Nanobody mutations against a PaaI family thioesterase

Target, a PaaI family thioesterase from Bacteroidales: MEEKEHIHYDQFAKNSGIKLVEAKNGEAIAKMEIRNMHLNGLNLVHGGALFTLADFTLGAAVNSLGGAHVTMSASIHYVKSAKEGTLIGISKQVSAGRTIATYDVEIRLEATNDLIAIVRGNSFKKS

Starting nanobody, numbered sequentially along the chain: EVQLVESGGGLVQAGGSLRLSCVASGITLLSRFLAWYRQPPGNERDWVATIIRSYAKAADSVKGRFTVSRDNAKNTLYLQMNSLEPEDTATYYCWDTDNKIWGQGTLVTVSS

The two are predicted to dock like this:
């Protein structure tokens, strides 16, 4: 799927500082440098920011197969807190049918490779 | 069984270059989180560089001097080290995040 098309649509991801590293063959990697705007009241990365990175990564992965897809459902598990550095979202396709695909996305710290969060999500092909 | 074996370390003068190799067996490197770490004498292991698929990043302390890469056909991870400084002296390890396995390490000594 074409990165330019999704960047024009996803203003929330753009304003969150999420950048696509790669999206091809049904897989994607994205990154987000942690900034003050991402922190919660305990000065830790907000769970919503982690979810946004994961959802962007999932969307980039599935849309690289062609068509337009939306996230239908997703669950996130927060494994470890993070407060600084760069977060990497890494997709792993679990299955992909014509209409529904299932992905795992891991969120990891670039410098330590620590697992910060795991997402399992399902996408639905709109067109 | 997964094994990682580093090589290419040695003694080098400041300003010199070395290329470290990490040969993997028991796994295919293609989609793995792989990293280089180093342990200076008397210190803890520090992150040096990470590679996953097309994404590669080096720590700020070595940015512009060290480059991580891999050759999937040879199942080998590389660390190209240029403009070496005495502070780069350390044992260098490769790390497979998924299996949580370290290599044996290869010593790099940079003399002034």

All structures and binding outcomes here are computed predictions, not measurements.

1. Q: Is W95L predicted to raise, lower or preserve binding? A: Preserve it, so the starting design remains the incumbent. In CDR3, W95 only grazes target N113, and leucine makes no lasting contact. Elsewhere, binder D98 gains a salt bridge to target K92, while binder T50 loses its hydrogen bond to the target's E110 backbone. The large ring seems dispensable in this pose.

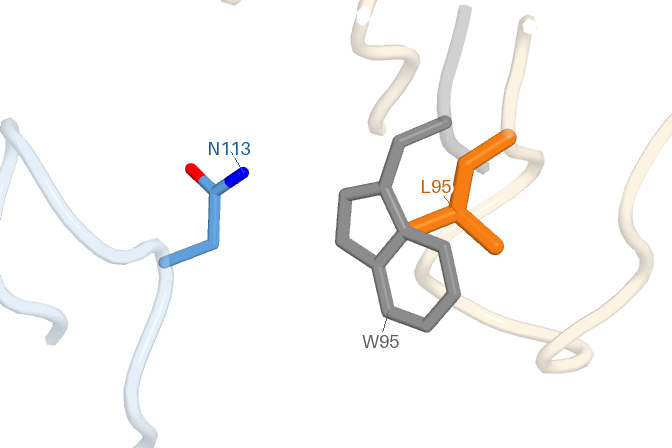
W95L near target N113, with the old side chain gray, the new one orange and target residues blue. Dashes in these pictures mark polar contacts in a single prediction; a bond that most other predictions lack is treated as absent in the text.

2. Q: Would you expect F33D/R53Y to be a gain or a loss for binding? A: Seemingly neither, and the incumbent stays. In CDR1, F33 rests against target I90, R108 and N113; aspartate instead forms salt bridges with K92 and R108, though it lies near the like-charged E106. In CDR2, R53 contacts target I29, pairs with E27 and hydrogen-bonds to the S91 backbone; tyrosine merely leans on E27. The pose shifts, and the new charge pairs may offset what is lost.

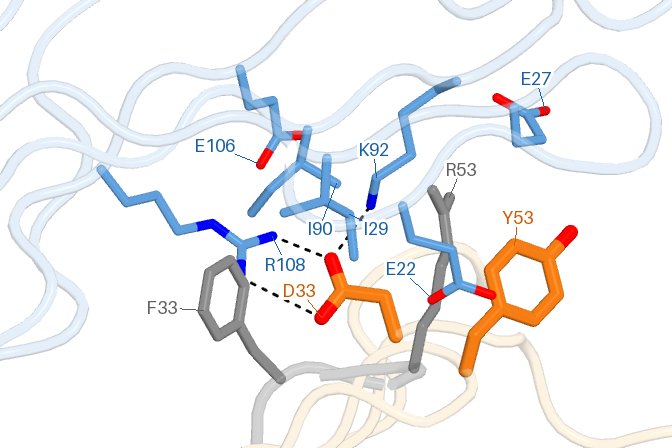
F33D/R53Y with target E27, I29, I90, K92, E106 and R108.

3. Q: Is I52L/R53K a predicted gain, loss or neutral change? A: A loss, and it is set aside. Before the change, I52 in CDR2 brushes target I29, and R53 bonds to target E27 and S91. Afterward the binder cannot be placed reliably. Lysine keeps the charge but lacks arginine's flat, hydrogen-bonding head, which may matter, although the leucine could also be responsible.

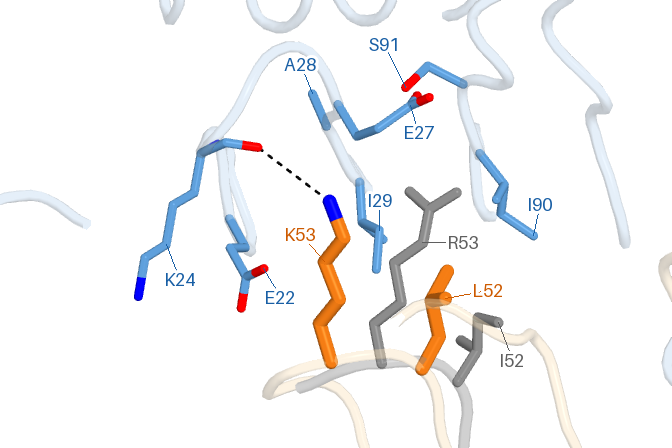
I52L/R53K with target E27, I29, I90 and S91.

4. Q: Does R53W/S54R raise, lower or preserve modelled binding? A: It lowers it sharply, and the incumbent stays. These CDR2 mutations remove the arginine that pairs with target E27 and the serine that hydrogen-bonds to target E22. No trustworthy pose emerges, so moving the positive charge one place along apparently does not compensate.

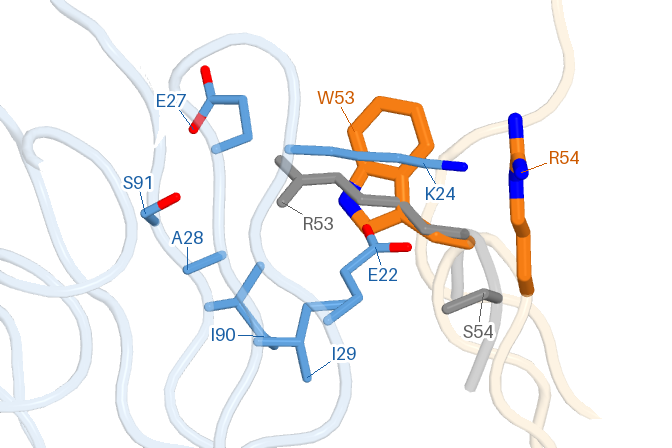
R53W/S54R laid onto the incumbent's pose, near target E22, E27, I29 and S91.

5. Q: Is R53Y/T97K likely to be a gain or a loss for binding? A: Seemingly a large loss, so it is dropped. Besides giving up the R53 salt bridge, it replaces T97 in CDR3, which nestles against target N113 and hydrogen-bonds to it. The resulting pose is uncertain. R53Y is tolerated alongside F33D, so either lysine is unwelcome at 97 or the tyrosine needs that aspartate's support.

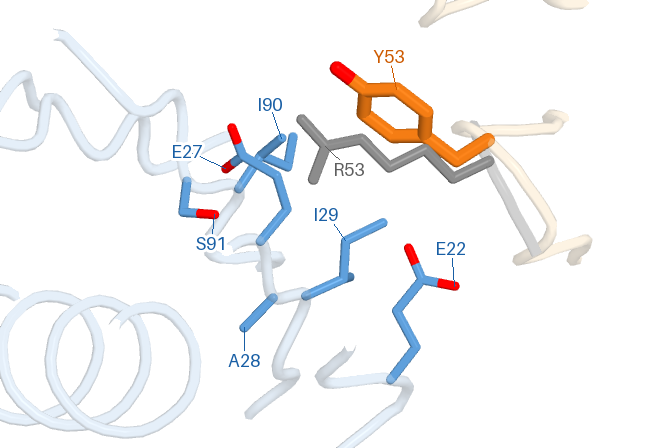
R53Y laid onto the incumbent's pose, near target E22, E27, I29 and S91.

6. Q: How would you label S31G/F33M for predicted binding: gain, loss or neutral? A: Gain, and this candidate becomes the incumbent. Neither serine nor glycine at CDR1 position 31 holds a contact with the target. M33 keeps phenylalanine's contacts with target I90 and R108 but leaves N113, and binder D98 gains a salt bridge to target K92. A flexible methionine may fit better, or glycine may relax the loop; the two effects cannot be separated.

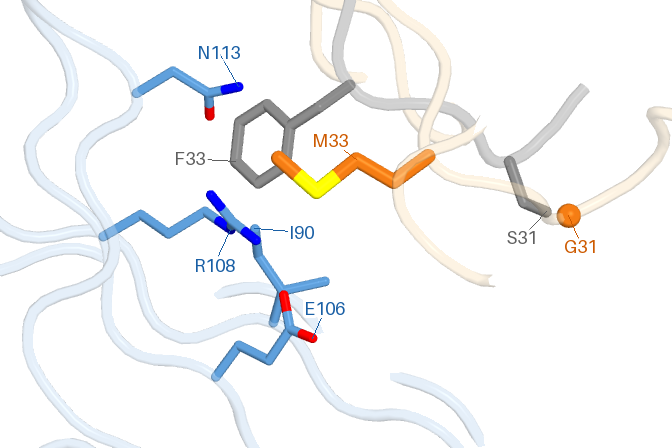
S31G/F33M with target I90, E106, R108 and N113.

7. Q: Is K57S/D98E expected to raise, lower or preserve binding? A: Preserve it, and neither mutation is carried forward here. K57 in CDR2 lies against target E110, which the shorter serine hardly reaches. In CDR3, E98 keeps aspartate's salt bridge with target K92 and no longer sits close to the negative E106, without any evident benefit.

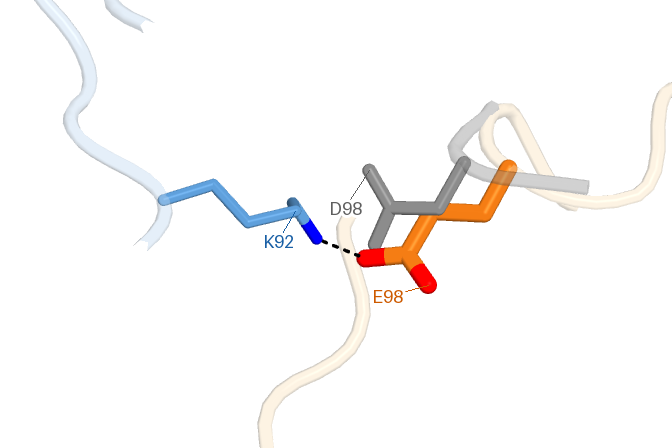
D98E beside target K92.

8. Q: Do you expect a gain or a loss in binding from I52F? A: Seemingly a large loss, leaving the incumbent in place. I52 now sits against target I90, and with phenylalanine there the complex cannot be modelled with confidence. An aromatic ring is a reasonable partner for isoleucine, but its bulk may be hard to accommodate with the rest of this binder unchanged.

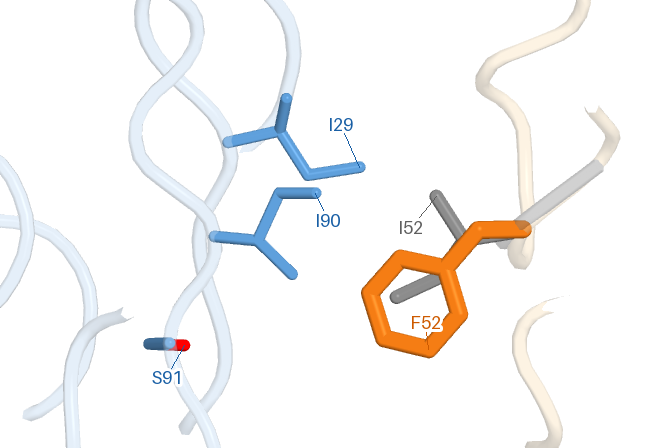
I52F with target I29, I90 and S91.

9. Q: For modelled binding, is K57S a gain, a loss or neutral? A: Neutral, so the incumbent stays. Serine again gives up most of lysine's contact with target E110. The lysine forms no salt bridge with that glutamate, which may explain why its charge is not missed.

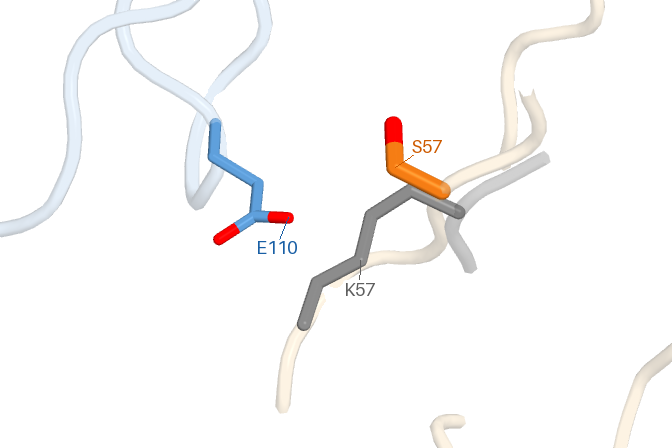
K57S beside target E110.

10. Q: Should I52F/K57E raise, lower or preserve predicted binding? A: It preserves it and is not adopted. F52 spans target I29 and I90, while E57 trades lysine's contact with target E110 for a salt bridge to K31. Binder Y37 and T50 gain hydrogen bonds to the target backbone at A111 and E110, and binder M33 moves from target I90 and R108 to N113. Replacing K57 evidently makes the ring tolerable.

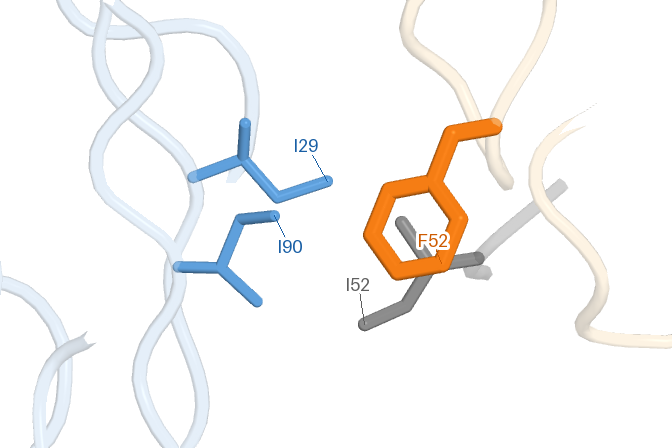
I52F with target I29 and I90.

11. Q: Would you expect R53H to help or hurt binding? A: It seemingly hurts a great deal and is discarded. In the incumbent, R53 forms salt bridges with target E22 and E27 and hydrogen bonds with the backbone of A28 and S91. Histidine, shorter and mostly uncharged, probably cannot sustain that network, and no dependable pose is found.

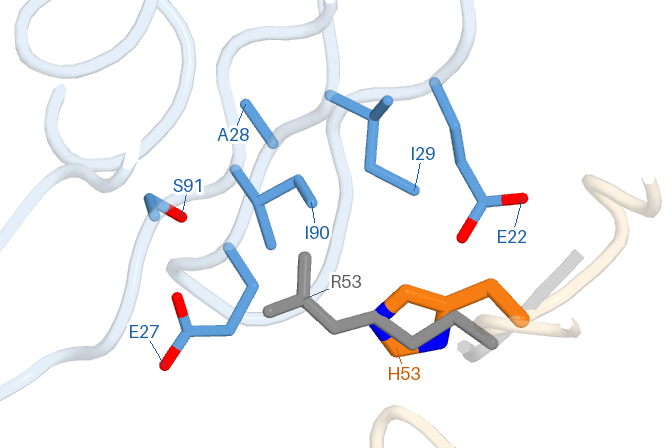
R53H with target E22, E27, A28 and S91.

12. Q: Which label fits the predicted binding of R53N: gain, loss or neutral? A: Loss, a large one, so R53 stays. Asparagine can donate hydrogen bonds but has neither the reach nor the charge to pair with target E22 and E27 as arginine does. The binder's placement again becomes uncertain, suggesting that polarity alone is not enough.

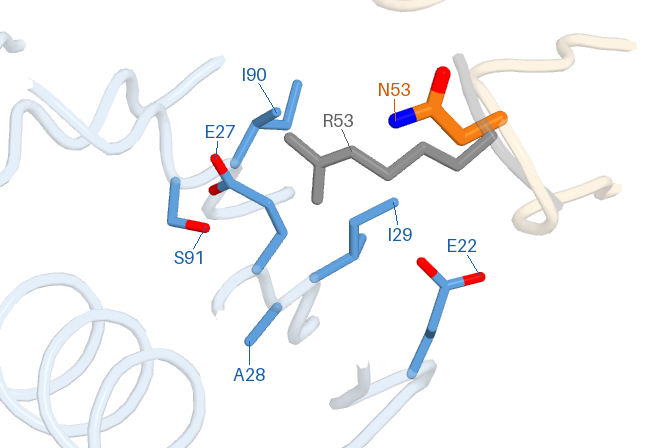
R53N with target E22, E27, A28 and S91.

13. Q: Does Y55W raise, lower or preserve computed binding? A: It preserves it, and the incumbent stands. Y55 in CDR2 rests on target I88 and hydrogen-bonds to E110. Tryptophan loses that bond but covers target I29 as well as I88, so added hydrophobic contact plausibly balances the missing hydroxyl.

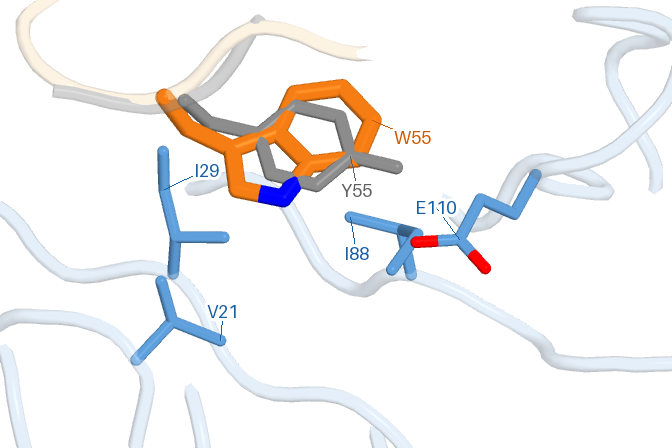
Y55W with target V21, I29, I88 and E110.

14. Q: Is T50V/S54R a likely gain or loss for binding? A: Seemingly a loss, and it is not kept. In CDR2, T50 hydrogen-bonds to target N113 at this stage, whereas valine, similar in shape but without a hydroxyl, only skims it. R54 replaces serine's hydrogen bond to target E22 with a salt bridge. Either mutation could carry the cost, and a new charge pair clearly does not guarantee a better prediction.

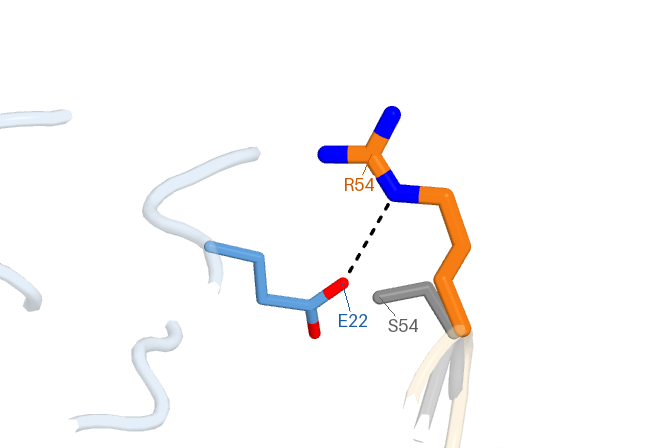
S54R beside target E22.

15. Q: Is I52F/K57S a gain, a loss or neutral for predicted binding? A: A large gain, making it the incumbent. The pose shifts: F52 covers target I29 as well as I90, and S57 hydrogen-bonds to target E110, which lysine only lay against. Binder Y37 and T50 bond to the target backbone at A111 and E110, while binder M33 leaves target I90 and R108 for N113.

Alone, I52F is a large predicted loss and K57S is neutral, so the benefit belongs to the pair. Removing the long lysine may let the binder settle where the ring fits. Glutamate at 57 allows similar contacts without the gain, perhaps because it is a poorer neighbor for the negative E110.

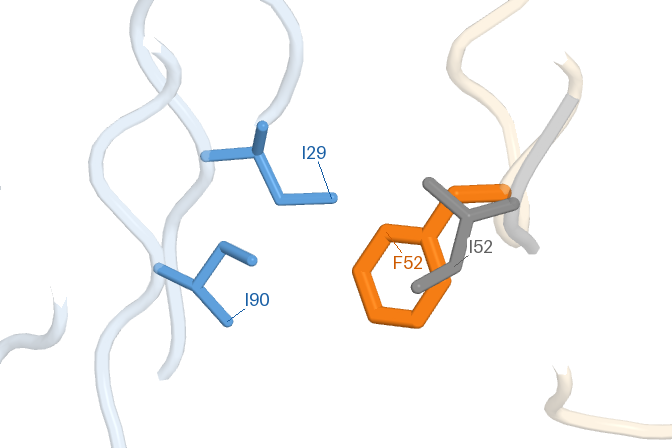
I52F with target I29 and I90, the old binder laid onto the new pose.

16. Q: Is M33S/F52V predicted to raise, lower or preserve binding? A: Lower it, so M33 and F52 stay. Serine loses methionine's contact with target N113, while valine still touches target I29 and I90. The pose shifts, and binder Y37 and T50 lose their bonds to the target backbone. Bulk at one or both mutated positions may hold the binder where those bonds can form.

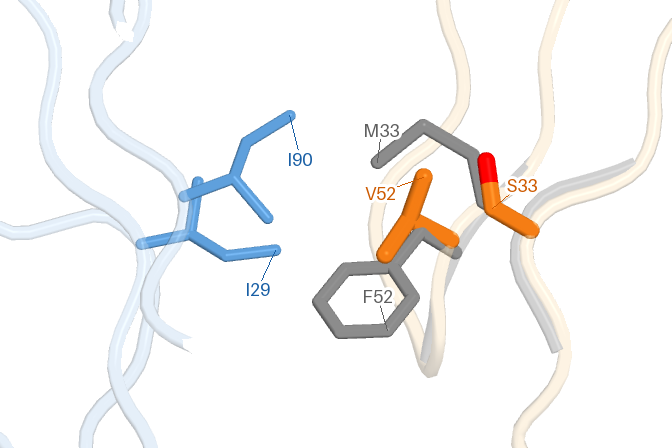
M33S/F52V with target I29 and I90, the old binder laid onto the new pose.

17. Q: Would you expect a gain or a loss in binding from D98E? A: Seemingly a gain, and it joins the incumbent. D98 now hydrogen-bonds to target N113, which the longer glutamate only brushes. Contact with target T112 passes from binder T97 to W95. These contacts do not readily explain the improvement, and the same mutation brings no gain in candidate 7, on a different background.

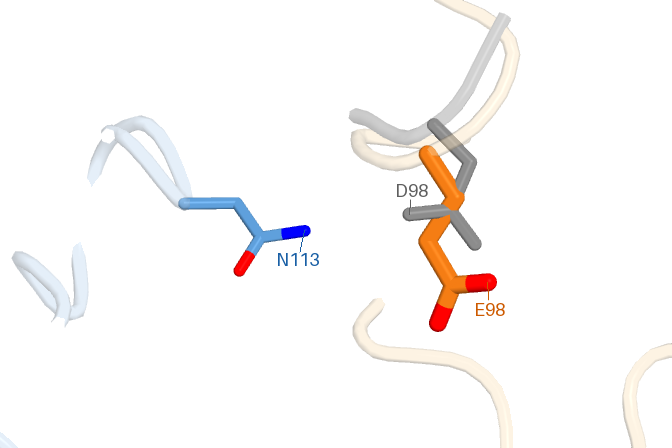
D98E beside target N113.

18. Q: Would you label L30S/R32K a gain, a loss or neutral for modelled binding? A: Neutral, and the incumbent is unchanged. Neither CDR1 position keeps up a contact with the target before or after mutation, which probably explains the tolerance.

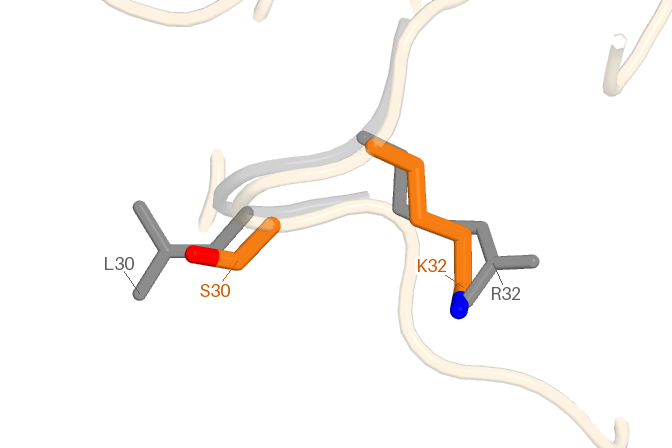
L30S/R32K, with no target residue close enough to be drawn.

19. Q: Does S54Y/Y55E raise, lower or preserve predicted binding? A: It lowers it greatly and is rejected. S54 hydrogen-bonds to target E22, while Y55 lies across target V21, K31, I88 and E110 and hydrogen-bonds to E110. The variant has no reliable pose. Glutamate would put a negative charge on a partly hydrophobic patch beside E110, and tyrosine may crowd position 54; either could be responsible.

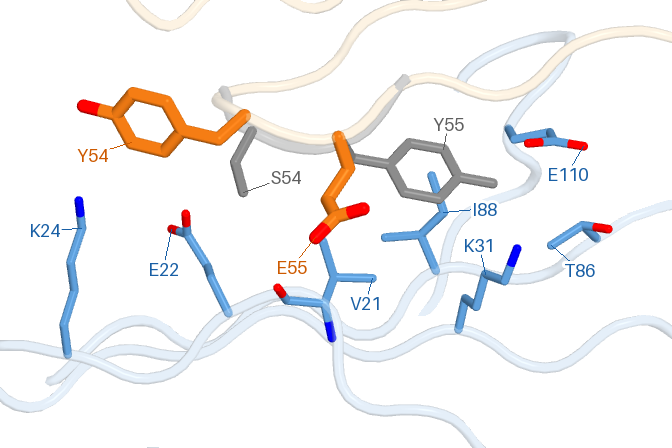
S54Y/Y55E laid onto the incumbent's pose, near target V21, E22, K31, I88 and E110.

The best design overall is candidate 17, carrying S31G/F33M/I52F/K57S/D98E. It has a confidently modelled interface and is predicted to bind far better than the start.

Final sequence: EVQLVESGGGLVQAGGSLRLSCVASGITLLGRMLAWYRQPPGNERDWVATIFRSYASAADSVKGRFTVSRDNAKNTLYLQMNSLEPEDTATYYCWDTENKIWGQGTLVTVSS

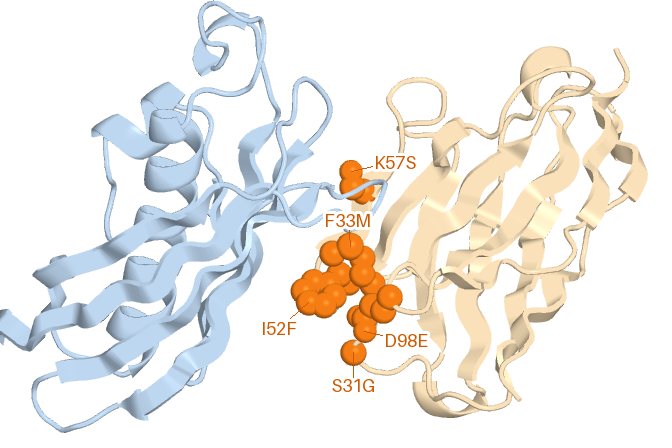
The whole final complex, with the target pale blue, the binder pale orange and side chains that differ from the start as orange spheres.

The predictions favor a binder whose CDR2 covers the target's hydrophobic strand residues with aromatic side chains: F52 on target I29 and I90, and Y55 on target V21 and I88, where tryptophan is also tolerated on an earlier background. They favor small hydroxyl side chains alongside, with S54 bonding to target E22 and S57 to E110. Serine at 57 pays off only in partnership with F52.

The target loop from E110 to N113 forms the other part of the site. Binder T50 and Y37 hydrogen-bond to its backbone, T97 bonds to N113, and M33, W47 and W95 supply close packing. Glutamate is preferred at binder position 98 in the final pose, for unclear reasons. Arginine is the safest choice at 53, although it ends up resting on target I29 without its earlier salt bridges.

The predictions argue against F52 with K57 left in place, histidine or asparagine at 53, and shrinking 33 and 52 together. Every candidate with a bulky residue at 54, or without the hydroxyl at 50 or 97, also fares worse, though each carries a second mutation that may share the blame.